Interviewer: The target is small ribosomal subunit protein bS16 from the Microgenomates group: MLKIRLSRTGKKHAPHYRIVVTETRSKRDGKIVAQIGHWHPKEKQLVADHNVYLSWITQGAAPSPTVRKLFTSEN

The starting design is a 75-residue minibinder: DLEEEAEELRAEIADIIDFIITLIEAYIYYYRNSPGSSEAKAKMRRIEINLEKSMRRLRRVMRELAEVEEKLKQQ

Where do they meet?

Designer: The binder's first helix lays F19 across the target loop from G60 to P63, and T22 against target I57 and P63. Its E25 forms a salt bridge with target R68, while Y29 and Y30 cover target L54. From the second helix, K43, R46, I47 and N50 surround target T58. These structures and all the binding effects are computed, not measured, and may be mistaken.

Interviewer: Is A26->R with R46->E in the binder a gain-of-affinity change?

Designer: No, predicted affinity drops sharply. A26 only grazes target L54 and I57, and R46 rests on target T58. The variant has no reliable placement, so crowding at 26 and charge reversal at 46 are only possible causes. The starting design remains the incumbent, the best so far, on which each variant is built.

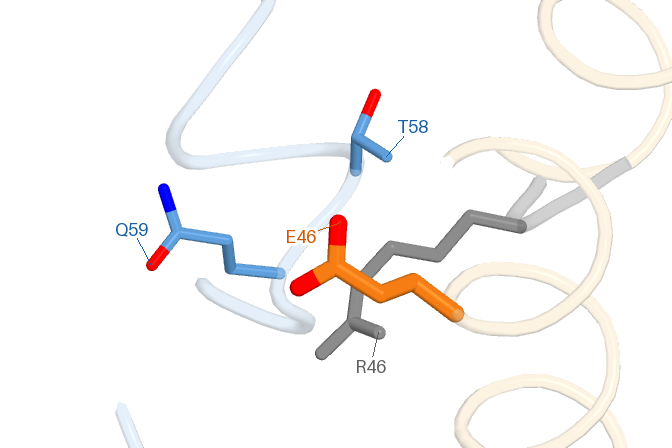
R46->E beside target T58 and Q59, with the old side chain gray, the new one orange and target residues blue. In every panel, a dashed line is a polar contact in that particular model; the text counts only contacts that most of the models share.

Interviewer: What's the verdict on F19->V with R57->V?

Designer: Unfavourable, with much weaker modelled binding. F19 spans the target loop, whereas binder R57 just brushes target M1. Valine branches close to the backbone and suits helices poorly, which may matter, but there is no dependable complex to inspect.

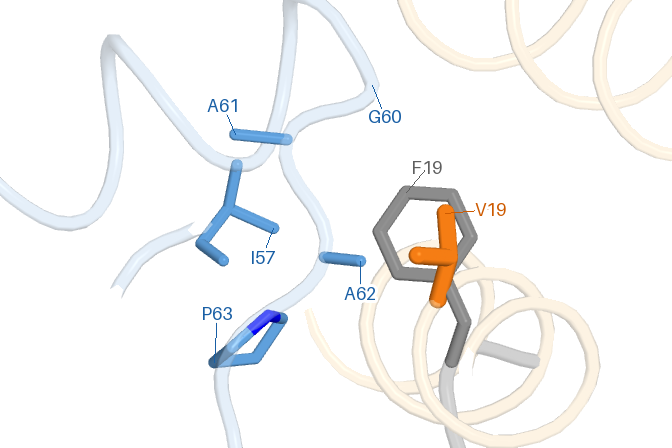
F19->V near target I57 and the loop from G60 to P63.

Interviewer: What happens to affinity when R46->L and I47->Q are introduced?

Designer: It is predicted to fall steeply. Both original residues lean on target T58. One change removes a charge and the other makes a hydrophobic contact polar, but the variant docks too uncertainly to show what either does.

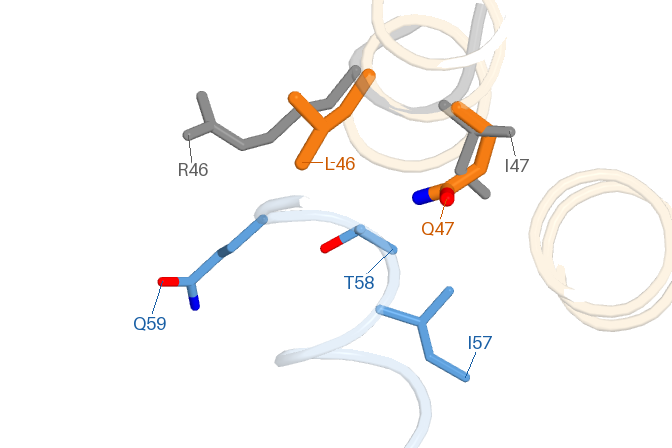
R46->L and I47->Q laid onto the earlier design's pose, near target I57, T58 and Q59.

Interviewer: Does F19->G with Y29->H gain affinity?

Designer: No, it is expected to lose a great deal. Glycine removes the side chain covering the target loop and can loosen a helix. Histidine replaces a tyrosine that hydrogen-bonds to target N51 and touches L54. No clear binding mode emerges, and either change could be responsible.

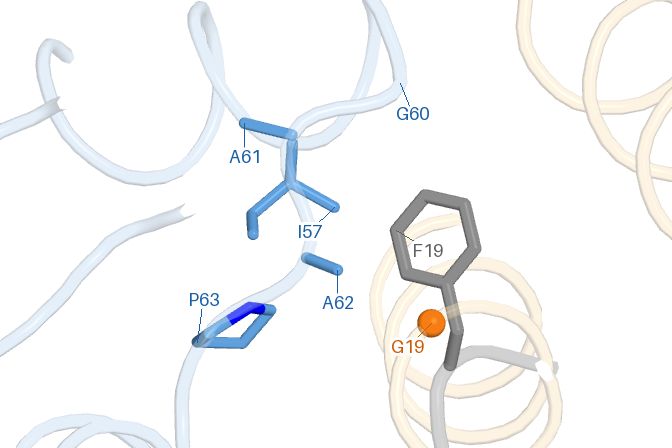
F19->G beside target G60, A61, A62 and P63.

Interviewer: And the verdict on F19->W with N50->P?

Designer: Strongly unfavourable in the prediction, with no settled docking. Tryptophan adds bulk where F19 meets the target loop. Proline cannot reproduce binder N50's hydrogen bond to the backbone of target T58, and may also distort the second helix.

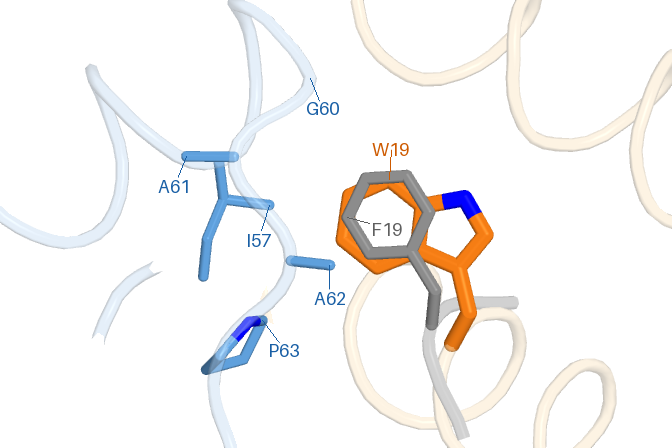
F19->W with target I57 and G60 through P63.

Interviewer: What do E25->P and N50->D do to affinity?

Designer: Computed affinity falls a long way, and the placement becomes uncertain. Proline removes the charge that pairs with target R68. Aspartate lacks asparagine's hydrogen-bond donor, so the link to the backbone of target T58 may fail too.

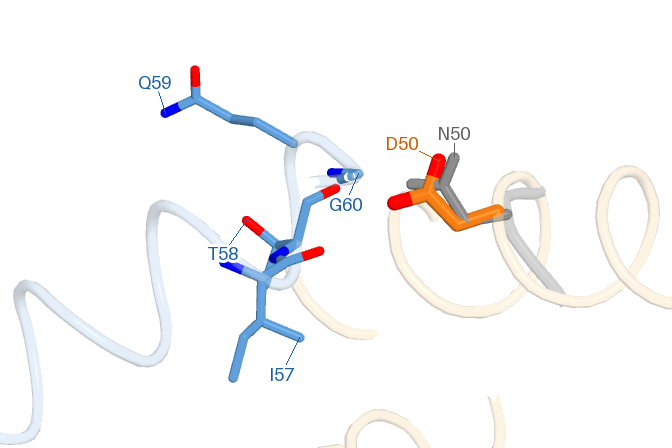
N50->D laid onto the earlier design's pose, beside target I57 through G60.

Interviewer: Is there an affinity gain from I21->S with K43->T?

Designer: No, predicted binding is far weaker. I21 lies at the edge of target R68, while K43 hydrogen-bonds to target S55 and touches T58. The shorter replacements may not reach those partners, though no trustworthy complex confirms that.

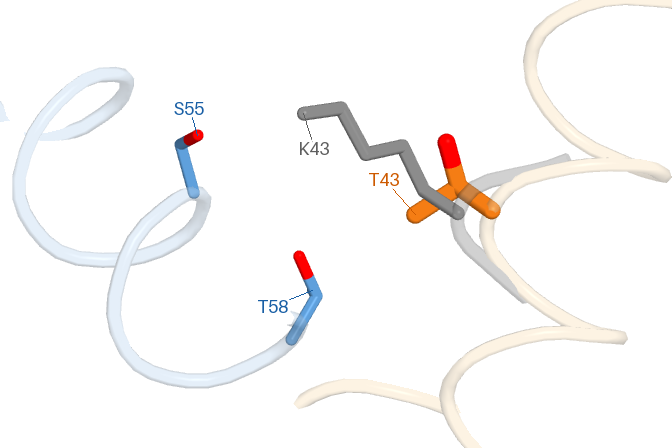
K43->T near target S55 and T58.

Interviewer: What's the verdict on T22->A with M55->F?

Designer: Favourable: predicted binding improves. T22 touches target I57 and P63, and alanine keeps the P63 contact. Binder I21 now settles against target R68, while Y30 leaves target T58. A smaller residue at 22 may let the helix sit more comfortably. Binder position 55 has no consistent target contact before or after, but could act through the fold, so neither change gets sole credit. Both go into the new incumbent.

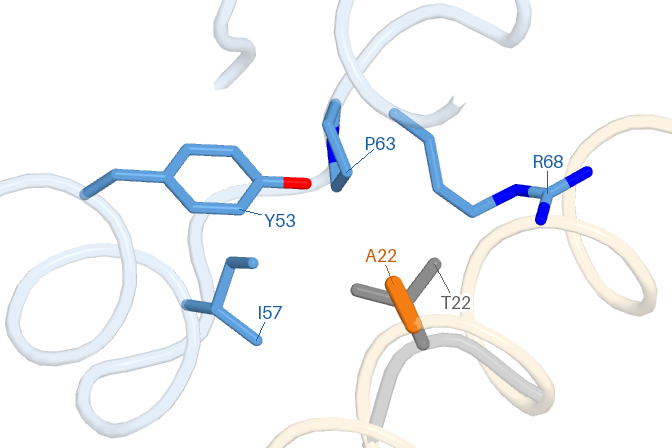
T22->A among target Y53, I57, P63 and R68.

Interviewer: What happens to affinity with D18->M and N50->Y?

Designer: It holds roughly steady in the prediction. Methionine lies against target P65 and R68, which aspartate only skims. Tyrosine shifts the backbone hydrogen bond from target T58 to Q59 and covers Q59 and G60, while binder R46 now bonds to the backbone of target T58. The added contact brings no clear benefit, and neither change is kept.

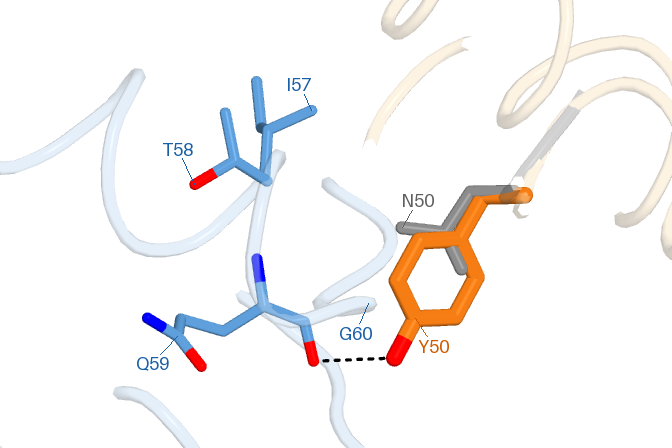
N50->Y beside target T58, Q59 and G60.

Interviewer: Is L23->E with R46->N a gain-of-affinity pair?

Designer: No, modelled affinity is greatly reduced. In the incumbent, L23 meets target I57 and R46 meets target T58. Burying a carboxylate against isoleucine would probably be costly, and asparagine has less reach than arginine, but the variant gives no credible pose to check.

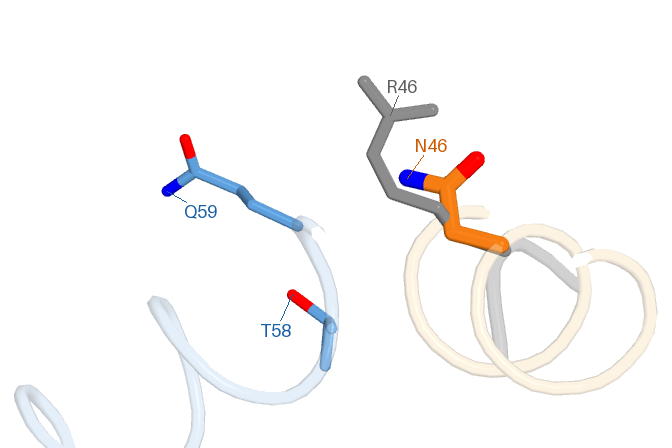
R46->N near target T58 and Q59.

Interviewer: Your verdict on D1->S with F19->S?

Designer: Favourable, with far stronger predicted binding. Phenylalanine spreads over target G60 to P63, whereas serine hydrogen-bonds to the G60 backbone and touches A62. Binder D15 gains a salt bridge with target K3 and L23 reaches target T58, although K43 loses its hold on target S55 and T58. A small polar group seems to suit the loop's exposed backbone. Binder position 1 makes no steady contact either way, so S19 is the likelier cause, though it isn't tested alone. Both changes join the incumbent.

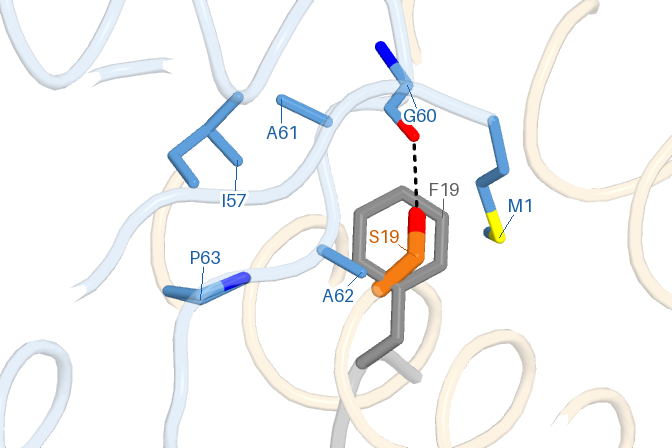
F19->S with target M1, I57 and G60 through P63.

Interviewer: How does affinity respond to A22->L with K43->S?

Designer: It is predicted to plunge, leaving no convincing pose. A22 fits against target I57 and P63, where leucine may be too large. K43 by now hardly reaches target S55 and T58, which makes position 22 the stronger suspect.

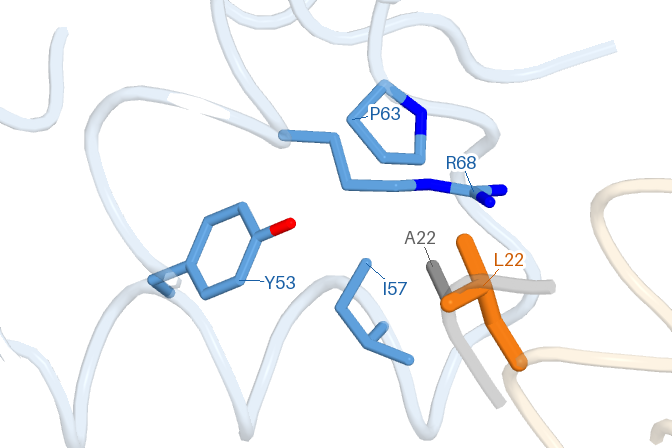
A22->L among target Y53, I57, P63 and R68.

Interviewer: Does D18->I with N50->L improve affinity?

Designer: No, computed affinity is much lower. Binder position 18 moves its contact from target P65 to P63. Leucine touches target T58 but cannot make asparagine's hydrogen bond. The bond from S19 to target G60 also disappears, so these hydrophobic contacts appear to be poor substitutes for the polar ones.

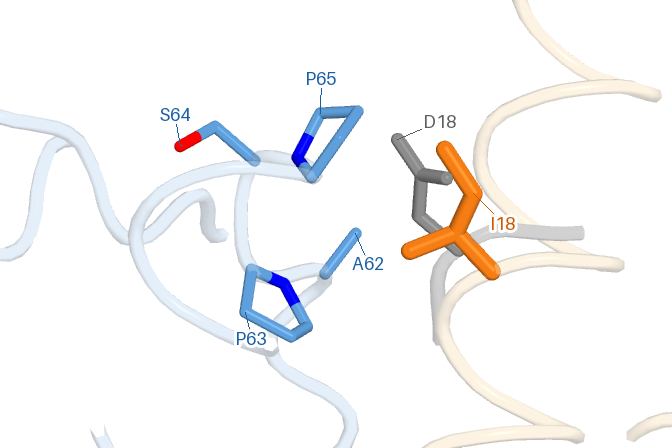
D18->I beside target A62, P63, S64 and P65.

Interviewer: What's the verdict on I47->L with N50->H?

Designer: Unfavourable, with far weaker binding expected. Locally it looks reasonable: leucine adds target I57 to the T58 contact, and histidine keeps the backbone bond to T58 while reaching Q59 and G60. However, S19 loses its bond to target G60, and packing is lost between D15 and target K3 and between L23 and target T58. The changes may displace the first helix.

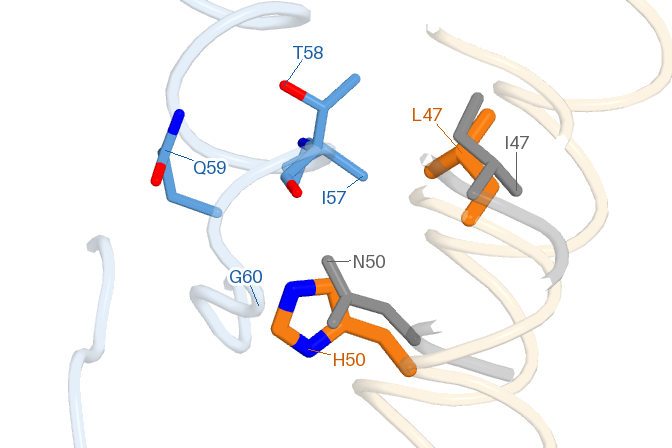
I47->L and N50->H near target I57 through G60.

Interviewer: What happens when A22->L comes with I47->M?

Designer: Predicted affinity falls heavily, and the binder finds no definite position. Methionine replaces an isoleucine resting on target T58, while leucine again adds bulk by target I57 and P63. Two losses sharing L22 suggest that space there is tight, without proving it.

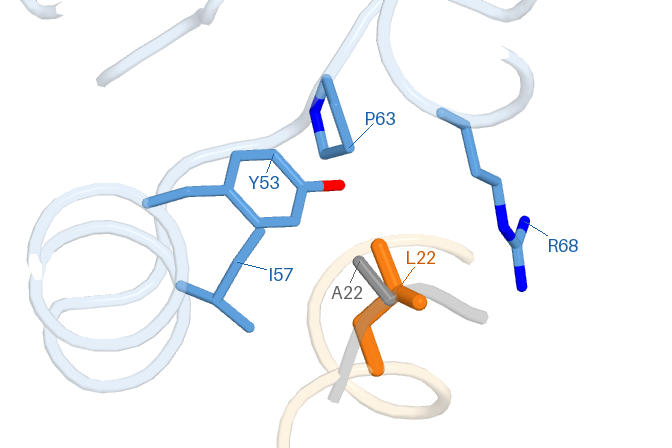
A22->L with target I57 and P63, alongside Y53 and R68.

Interviewer: Is I21->Q with L23->Y a gain in affinity?

Designer: No, it is a large predicted loss. Glutamine keeps the contact with target R68 and adds a hydrogen bond. Tyrosine stays on target I57 but trades T58 for G60, bonding to its backbone. Meanwhile S19 loses target G60 and A62, as though tyrosine competes with it for the loop.

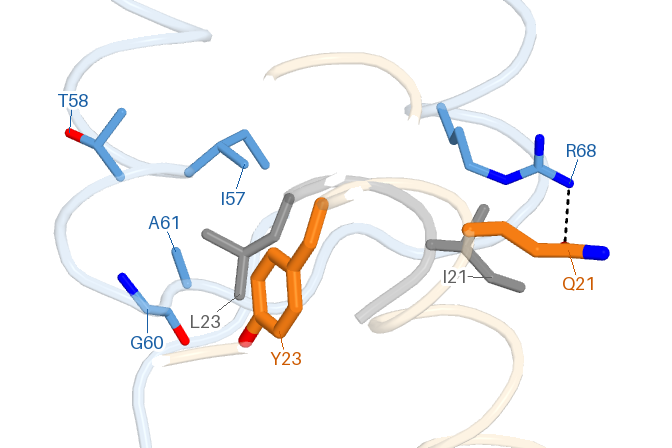
I21->Q and L23->Y with target I57, T58, G60, A61 and R68.

Interviewer: And the verdict on Y29->F with I47->T?

Designer: Unfavourable: modelled binding weakens, though less drastically. Phenylalanine keeps tyrosine's contacts with target H50 and L54, whereas threonine scarcely reaches target T58. Losing isoleucine's hydrophobic packing there is the likelier cost, even though binder Y30 regains contact with that residue.

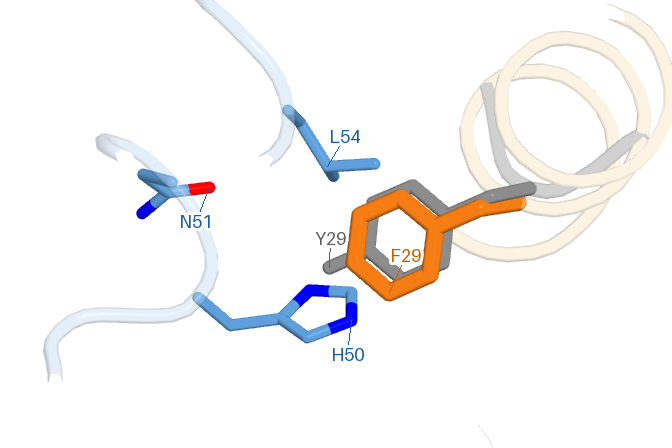
Y29->F beside target H50, N51 and L54.

Interviewer: Where does affinity go with D18->A and L23->Y?

Designer: Sharply down, by prediction. Alanine retains the contact with target P65, and tyrosine bonds to the backbone of target G60 and A61. But S19 again loses its bond to target G60, and D15 loses its salt bridge with target K3. The repetition points to tyrosine disturbing this end of the interface.

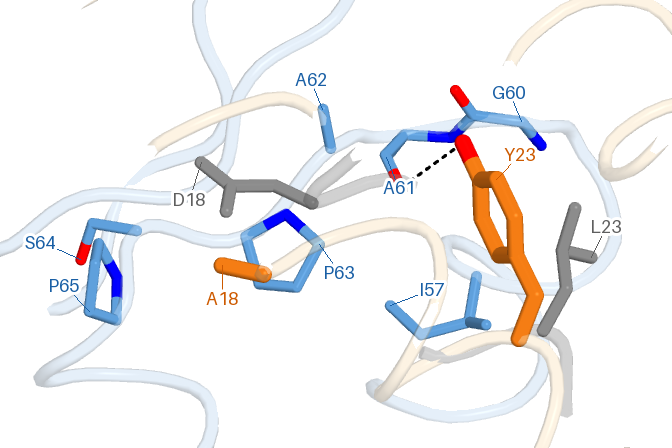
D18->A and L23->Y near target I57 and G60 through P65.

Interviewer: Does D18->A with Y29->T raise affinity?

Designer: No, predicted affinity is about the same. Alanine gives up target P65 and only brushes A62 and P63. Threonine loses the ring's contact with target H50 and just grazes L54, while binder K43 regains its hydrogen bond to target S55. Neither original side chain seems essential, but the incumbent stays.

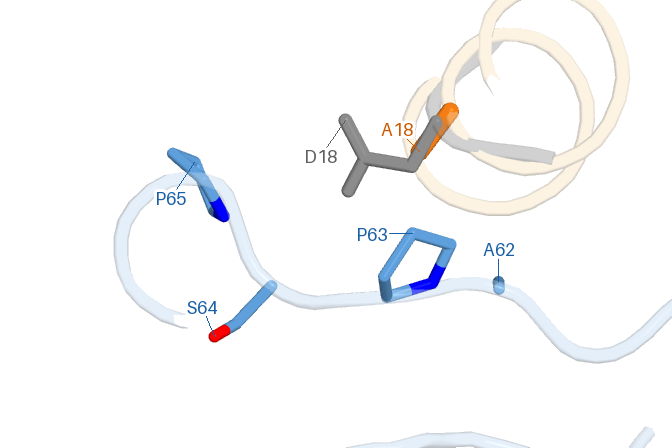
D18->A beside target A62 through P65.

Interviewer: Which design comes out best overall?

Designer: The one carrying D1->S, F19->S, T22->A and M55->F. It is predicted to bind far better than the start, with a confidently modelled interface: SLEEEAEELRAEIADIIDSIIALIEAYIYYYRNSPGSSEAKAKMRRIEINLEKSFRRLRRVMRELAEVEEKLKQQ

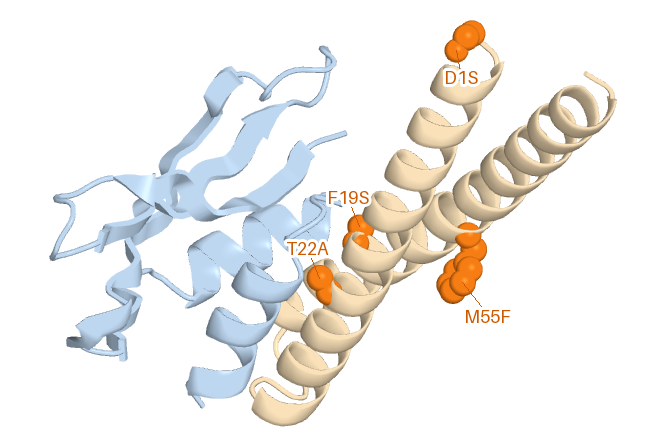
The final complex, with the target pale blue, the binder pale orange and side chains that differ from the start as orange spheres.

Interviewer: What does this target want from a binder?

Designer: The predictions favour small side chains facing its G60 to P63 loop: serine at binder position 19 to bond with the backbone, and alanine at 22 against target I57 and P63. On either side, acidic D15 and E25 pair with target K3 and R68. Around target T58, they favour aliphatic L23 and I47, packing from R46, and a backbone hydrogen bond from N50. Binder Y29 and Y30 cover target L54, though positions 29 and 18 look tolerant.

Since the changes come in pairs, these individual roles are inferences. The predictions argue against extra bulk at 22, tyrosine or a negative charge at 23, polar residues at 47 and proline within the helices. They also disfavour new contacts that come at the expense of the bond between binder S19 and target G60.